Engineer: The target is a DinB-like domain-containing protein from Pedobacter: MIDFANELRKAYNTDAWHGNNVSTVIASVKVAQAFARPISDAHSIAELVLHLSSWTEEVISRLSGNLPKEPRNGGWPVPFNETEEYWKAIVTEFSQVNEDLLILVKQFSEYQWRAKLFTGPIPTALLSHFELLNGLIQHHAYHAGQIALLSKFKNHE

The starting minibinder is: DITKETFEEALEIYLSDDLSDENFNDNYDFLARYIELLREMGYFSDEEADELREKLEEYREEREARQ

Predicted structure:
């Protein structure tokens, strides 16, 4: 069976053959850059990281036996302010929620990995535990690409 | 796709003995609503919905008997 904990780490904080993980991309991001919206119809880096943390928390809840719901903090949490202290808190939360997820998924048996879960608030489809986690891994990689691209813009301040 | 059988299999996850009383009760209530929604949408017959509601009650009764 694929080592899904290792696959999560590749998207979250270790190297992968296809590109950089989220943690590596955000490590060089400065506070002014994090909250800037250089593309008017796109989210900031901070909003993307909050989005990732919010959905990671919901996936933890689902893998823990809770029925699907909207993420507790919303799918797209709005930054409360644009301080360096808050940016550091956003980065710390992303790391903490992914470490919590790793602890959880390392406990899964092969049977649990294959067991089916509801995928959303309309319960017409099921996904295995590993399909749900794999979707989150892909989601991390998708947004890491967006963050990397946004990080190329010059800061205004 | 959801079937009576796959819904029943999912109950082992959502009505697990490992859940707190609060989480078990919340899940029970949502699952009861899910059965009705799926019946209305045509995924379950009235008979299948009745059988699933009975199965839910069995989980609750078994949990209460262990307390």
């Amino acid at each position: 069976m694929i080592d899904f904990a290792n696959e999560l780490r590749k998207a979250y904080n270790t190297d992968a053959w296809h590109g950089n993980n989220v943690s590596t991309v955000i490590a060089s991001v400065k506070v002014a850059q994090a909250f800037a919206r250089p593309i008017s119809d796109a989210h900031s880096i901070a909003e993307l990281v909050l989005h990732l943390s919010s959905w990671t928390e919901e996936v933890i809840s689902r893998l823990s036996g809770n029925l699907p719901k909207e993420p507790r903090n919303g799918g797209w949490p709005v930054p409360f302010n644009e301080t360096e202290e808050y940016w550091k808190a956003i980065v710390t939360e992303f790391s903490q929620v992914n470490e919590d997820l790793l602890i959880l998924v390392k406990q899964f048996s092969e049977y649990q990995w294959r067991a089916k879960l509801f995928t959303g608030p309309i319960p017409t489809a099921l996904l295995s535990h590993f399909e749900l986690l794999n979707g989150l891994i892909q989601h991390h990689a998708y947004h890491a690409g967006q963050i990397a691209l946004l990080s190329k813009f010059k800061n205004h301040e | 796709d959801i079937t009576k059988e796959t819904f029943e299999e999912a109950l082992e996850i959502y009505l697990s003995d490992d859940l707190s009383d609060e989480n078990f009760n919340d899940n029970y209530d949502f699952l009861a609503r899910y059965i009705e929604l799926l019946r209305e949408m045509g995924y379950f017959s009235d008979e299948e919905a009745d059988e699933l509601r009975e199965k839910l009650e069995e989980y609750r009764e078994e949990r209460e008997a262990r307390q």

Analyst: All structures and binding effects here are computed, not measured.

Engineer: The first mutation is Tyr43Asn, in a binder loop where tyrosine touches the target's Thr124. What happens?

Analyst: Predicted affinity is about unchanged, so the parent stays. Asn43 makes no lasting contact, while binder Ile2 trades its backbone hydrogen bond with target Thr124 for packing nearby. The ring seems dispensable.

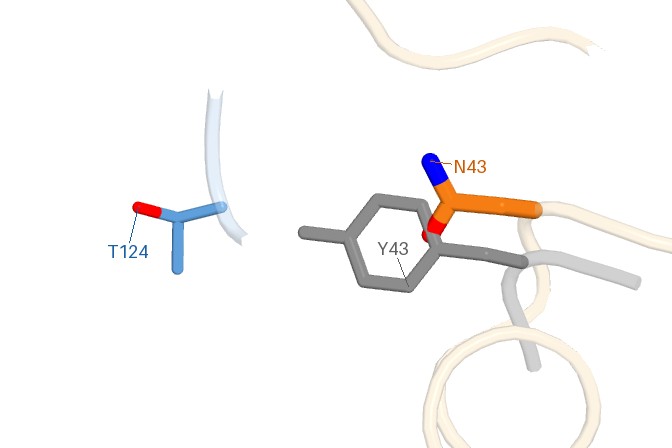
Tyr43Asn beside target Thr124, with the old side chain gray, the new one orange and target residues blue. Dashes in these pictures mark polar contacts in a single prediction; a bond that most other predictions lack is treated as absent in the text.

Engineer: What about Asn27Leu? This helix 2 asparagine hydrogen-bonds to the target's Gly65 backbone and touches its Leu67.

Analyst: The variant is far less likely to bind, by the model, and cannot be placed reliably. Leucine's side chain cannot hydrogen-bond, so it probably suits that exposed backbone poorly.

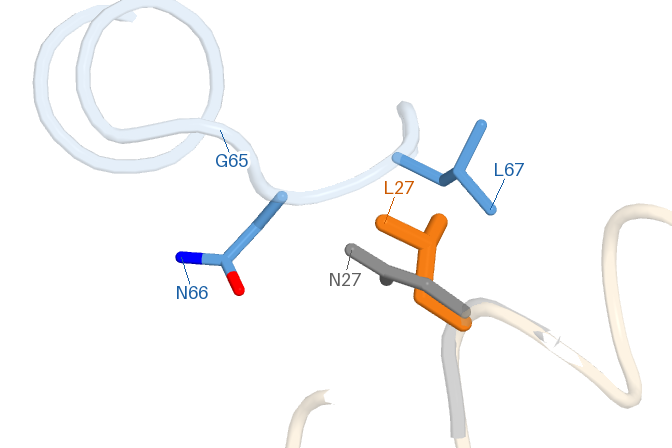
Asn27Leu laid onto the parent's pose, near target Gly65, Asn66 and Leu67.

Engineer: And Glu62Ala/Arg66Ala, in binder helix 3? Neither residue steadily touches the target.

Analyst: The pair is predicted to be tolerated, without gain, and is not kept. The alanines make no lasting contact either.

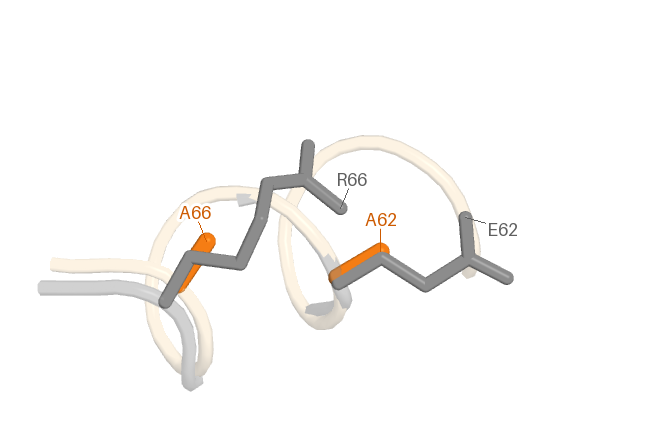
Glu62Ala/Arg66Ala, with no target residue close enough to draw.

Engineer: Next is Tyr34Met, in helix 2. The tyrosine lies against the target's Leu67, Phe118 and Pro123.

Analyst: Predicted affinity is much higher, and this becomes the parent. Met34 retains only the Pro123 contact. In binder helix 1, Thr6 reaches target Leu126, and Ile13 reaches target Gly65 and Leu117, although binder Asn27 loses its hydrogen bond. A slimmer, flexible side chain may let the helices settle better.

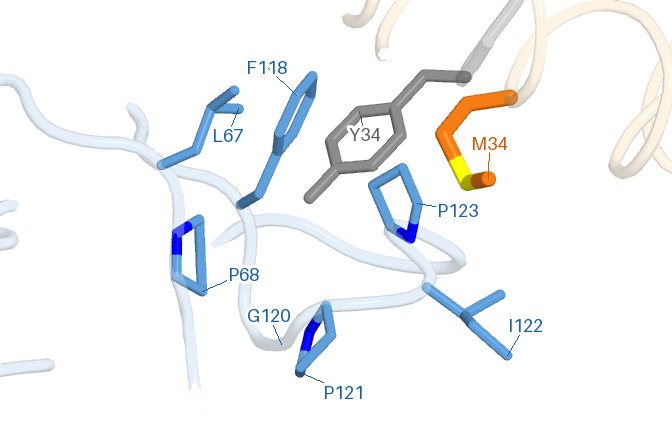
Tyr34Met among target Leu67, Phe118, Pro123 and their neighbors.

Engineer: How does Ile2Ala/Tyr14Trp fare? Ile2, in the opening loop, touches target Thr124 and Leu126, with a backbone hydrogen bond to Thr124. Tyr14, in helix 1, covers target Gly65, Asn66, Leu67, Leu117 and Phe118, and hydrogen-bonds to the Phe118 backbone.

Analyst: It is predicted to be severely damaging, with no dependable binding arrangement. Alanine offers less packing surface, and tryptophan is bulkier and lacks the hydroxyl. Either could be responsible.

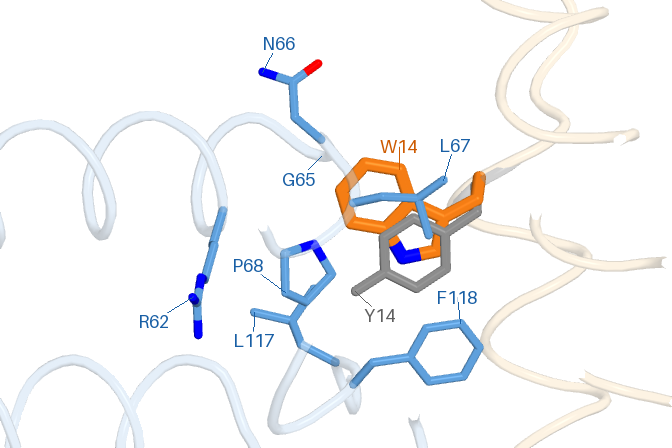
Tyr14Trp laid onto the parent's pose, near target Gly65, Asn66, Leu67, Leu117 and Phe118.

Engineer: What of Ile13Met, where the isoleucine meets the target's Gly65 and Leu117?

Analyst: Predicted affinity is much lower. Methionine keeps those contacts and adds target His129, so the contacts do not explain the drop.

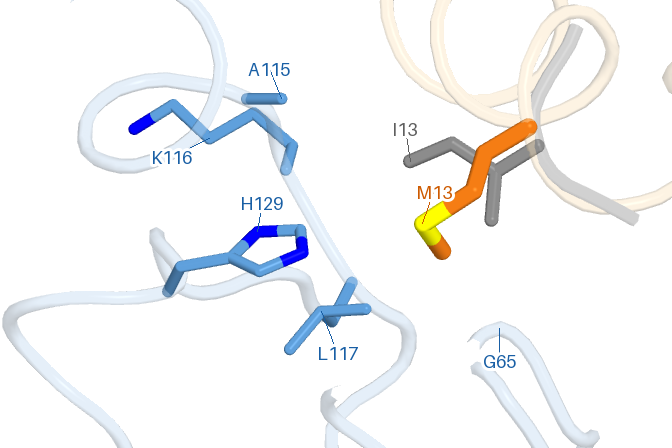
Ile13Met near target Gly65, Leu117 and His129.

Engineer: Now Tyr43Trp, replacing the loop tyrosine that rests on target Thr124.

Analyst: By the model, this is much less likely to bind. Trp43 touches target Pro123 as well as Thr124, but binder Leu37 and Leu38 lose target Ile122 and Pro123, respectively. The larger ring may push helix 2 away from that loop.

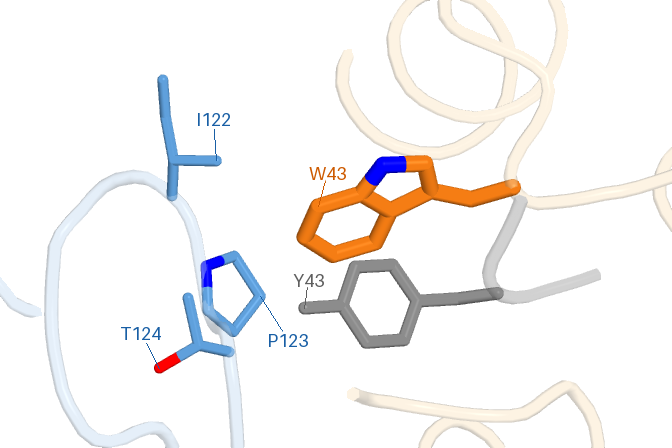
Tyr43Trp beside target Ile122, Pro123 and Thr124.

Engineer: And Phe30Gln? This helix 2 phenylalanine leans on the target's Leu67.

Analyst: The mutation is predicted to be advantageous and joins Tyr34Met in the parent. Gln30 still touches Leu67, which binder Leu31 and Met34 now also reach, and Met34 gains target Phe118. Removing the ring plausibly lets these neighbors close in.

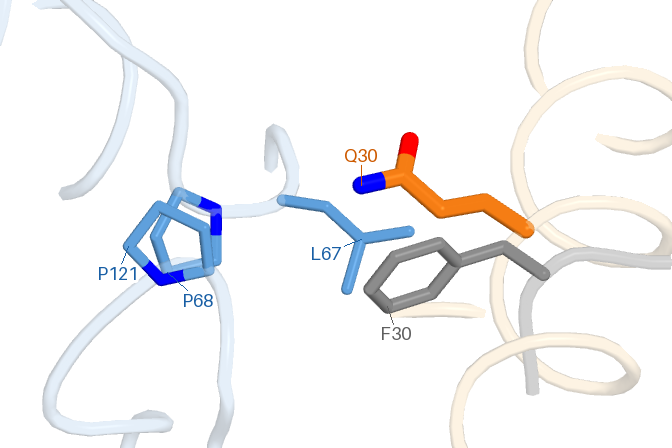
Phe30Gln near target Leu67, Pro68 and Pro121.

Engineer: What does Leu37Met do, further along helix 2, where leucine contacts target Ile122?

Analyst: Predicted affinity holds level, and the parent stands. Methionine makes the same contact, suggesting that either nonpolar side chain serves.

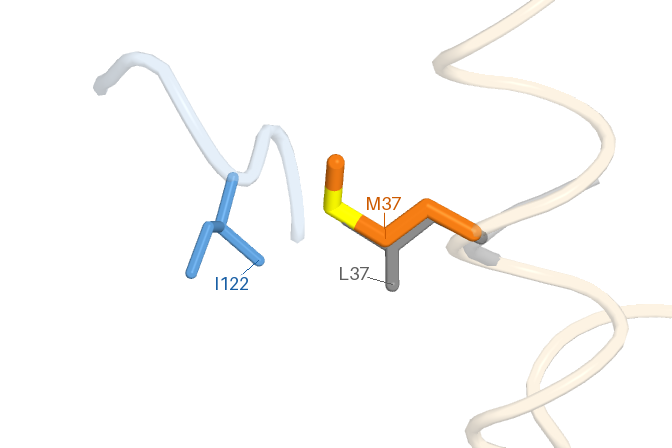
Leu37Met beside target Ile122.

Engineer: Then Ile2Leu/Tyr43Phe. Ile2 touches target Phe118 and Thr124, with its backbone bond to the latter, and Tyr43 also touches Thr124.

Analyst: Together they lower predicted affinity. Both new residues touch Thr124, but Leu2 loses Phe118 and the hydrogen bond. Leucine's different branching may seat the loop less well, though neither mutation is isolated here.

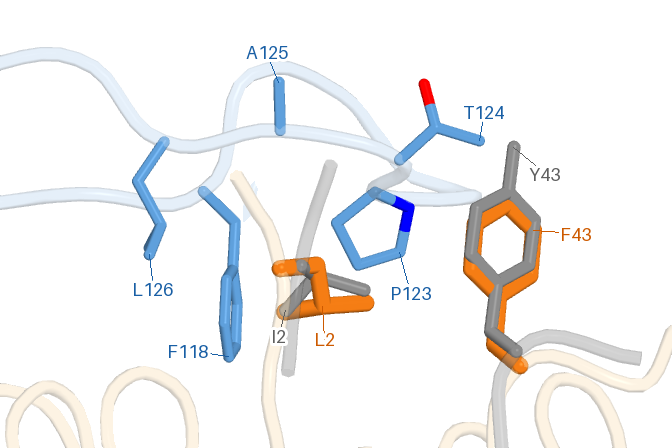
Ile2Leu/Tyr43Phe near target Phe118, Pro123, Thr124, Ala125 and Leu126.

Engineer: What about Glu62Ala alone? That binder glutamate has no stable target partner.

Analyst: It is predicted to be neutral and is left out. Alanine finds no partner either, as fits a position away from the interface.

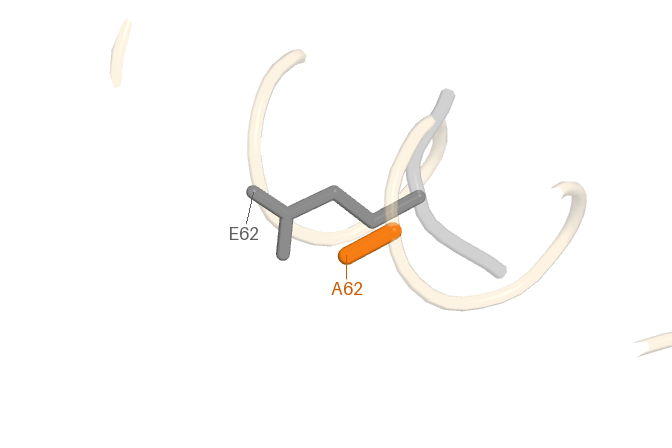
Glu62Ala, with no target residue within drawing range.

Engineer: How about Tyr43Met, again replacing the ring against target Thr124?

Analyst: This variant is less likely to bind, by the model. Met43 has no persistent contact, and binder Leu38 loses Thr124 too. Asparagine shed those same contacts without a predicted cost, so the reason is unclear.

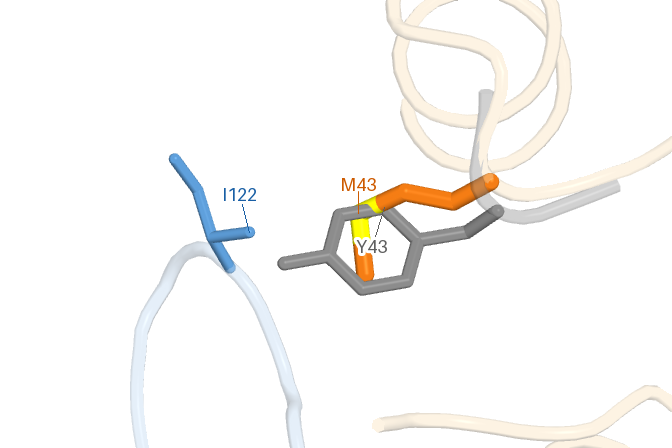
Tyr43Met near target Ile122, with the parent laid onto the new pose.

Engineer: Next comes Ala10Leu, in helix 1. The alanine sits against the target's Phe118.

Analyst: Predicted affinity falls sharply. Leucine reaches target Lys116, Leu117 and Leu126 as well, but binder Ile2 loses its backbone bond and binder Tyr14 loses Leu117. The extra bulk probably wedges the helix off the target's strands.

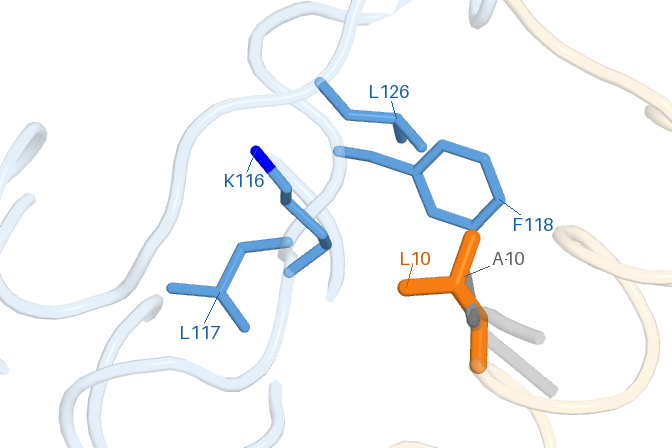
Ala10Leu against target Lys116, Leu117, Phe118 and Leu126.

Engineer: And Asp1Ser/Thr6Glu? The terminal Asp1 only grazes target Thr124, while Thr6 contacts target Leu126.

Analyst: Predicted affinity is higher, and both mutations enter the parent. Ser1 and Glu6 keep those same contacts. Binder Glu9 gains target Lys116 and Leu126, and binder Ile13 gains target His129, while binder Leu38 and Tyr43 leave the target's loop. Helix 1 may sit better, but neither mutation can be credited alone.

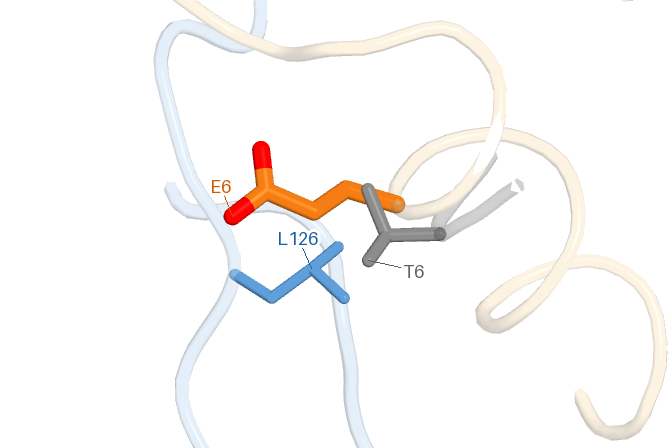
Thr6Glu beside target Leu126.

Engineer: What does Ile13Met do in this parent, where isoleucine touches target Ala115, Leu117 and His129?

Analyst: Here it is predicted to be tolerated, with no gain, so isoleucine stays. Methionine touches target Gly65, Leu117 and His129, just as it did earlier. Its effect apparently depends on the surrounding binder sequence.

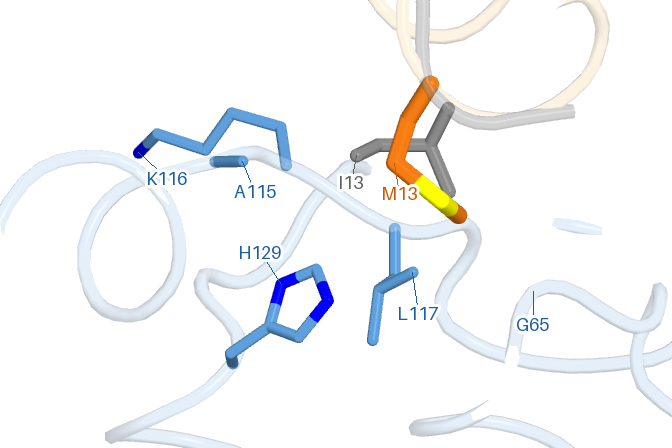
Ile13Met among target Gly65, Ala115, Lys116, Leu117 and His129.

Engineer: What about Gln30Asn/Tyr43Phe? Gln30 touches target Leu67, and Tyr43 now has no regular contact.

Analyst: The model finds it about as likely to bind as the parent, which is retained. Asn30 still reaches Leu67, and Phe43 stays clear of the target. A shorter amide seems adequate at position 30.

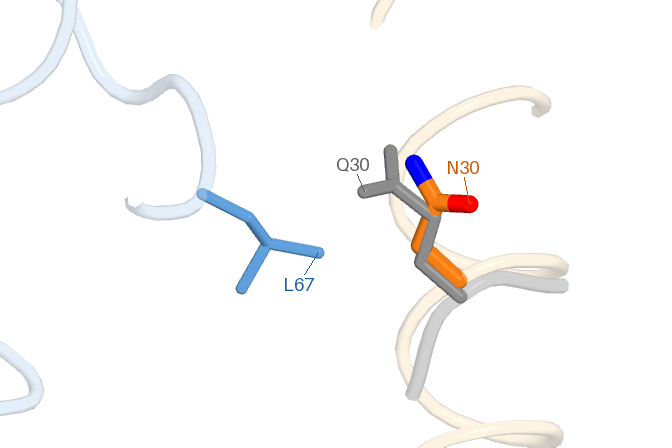
Gln30Asn beside target Leu67.

Engineer: And Ala10Leu in this parent, with the alanine still against target Phe118?

Analyst: It is predicted to be damaging, though less severely than before. Leucine again spreads over target Lys116, Leu117, Phe118 and Leu126, while binder Glu9 loses Lys116 and Leu126. Crowding remains the likely cause.

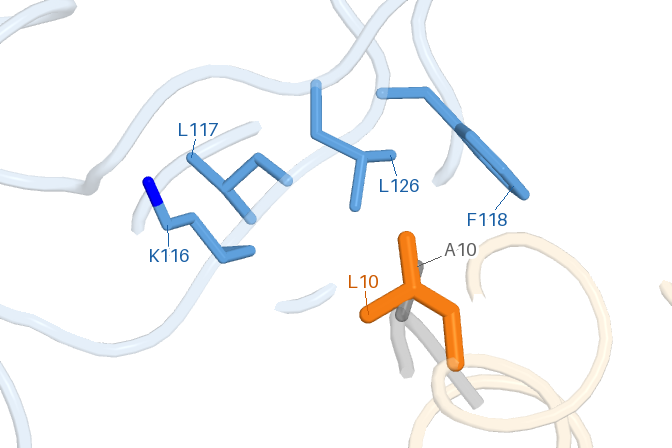
Ala10Leu near target Lys116, Leu117, Phe118 and Leu126.

Engineer: Which design is best overall?

Analyst: The one carrying Asp1Ser/Thr6Glu/Phe30Gln/Tyr34Met, with a confidently modelled interface and much higher predicted affinity than the start: SITKEEFEEALEIYLSDDLSDENFNDNYDQLARMIELLREMGYFSDEEADELREKLEEYREEREARQ

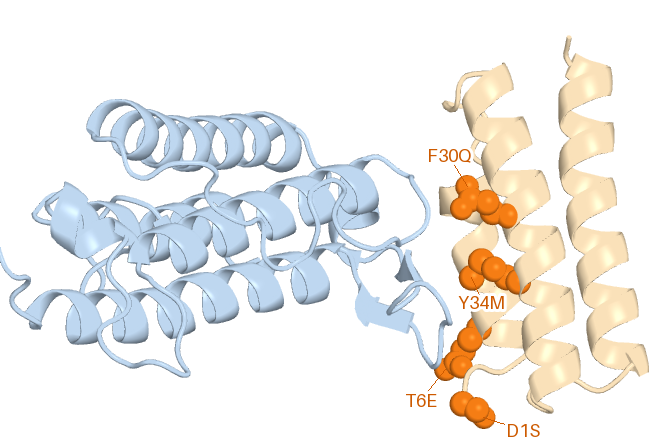
The final complex, with the target pale blue, the binder pale orange and side chains that differ from the start as orange spheres.

Engineer: What does this target want from a binder?

Analyst: The predictions favor close, largely nonpolar packing around the target's Phe118 and Leu67. Binder Ile2, Phe7, Ala10, Tyr14, Leu31 and Met34 surround Phe118. Position 10 does better small, position 34 with methionine than tyrosine, and position 30 with an amide than a ring. Isoleucine is the safer choice at 13, and nonpolar side chains at 37 and 41 cover target Ile122.

They also favor keeping the binder's hydrogen bonds from Ile2, Tyr14 and Asn27 to the target backbone, although positions 2 and 14 only change in paired mutations. Ser1 and Glu6 are favored together. Avoid leucine at 10 or 27, tryptophan or methionine at 43, and both paired replacements involving Ile2. Here, a side chain that touches more of the target often lowers predicted affinity, probably by displacing its neighbors.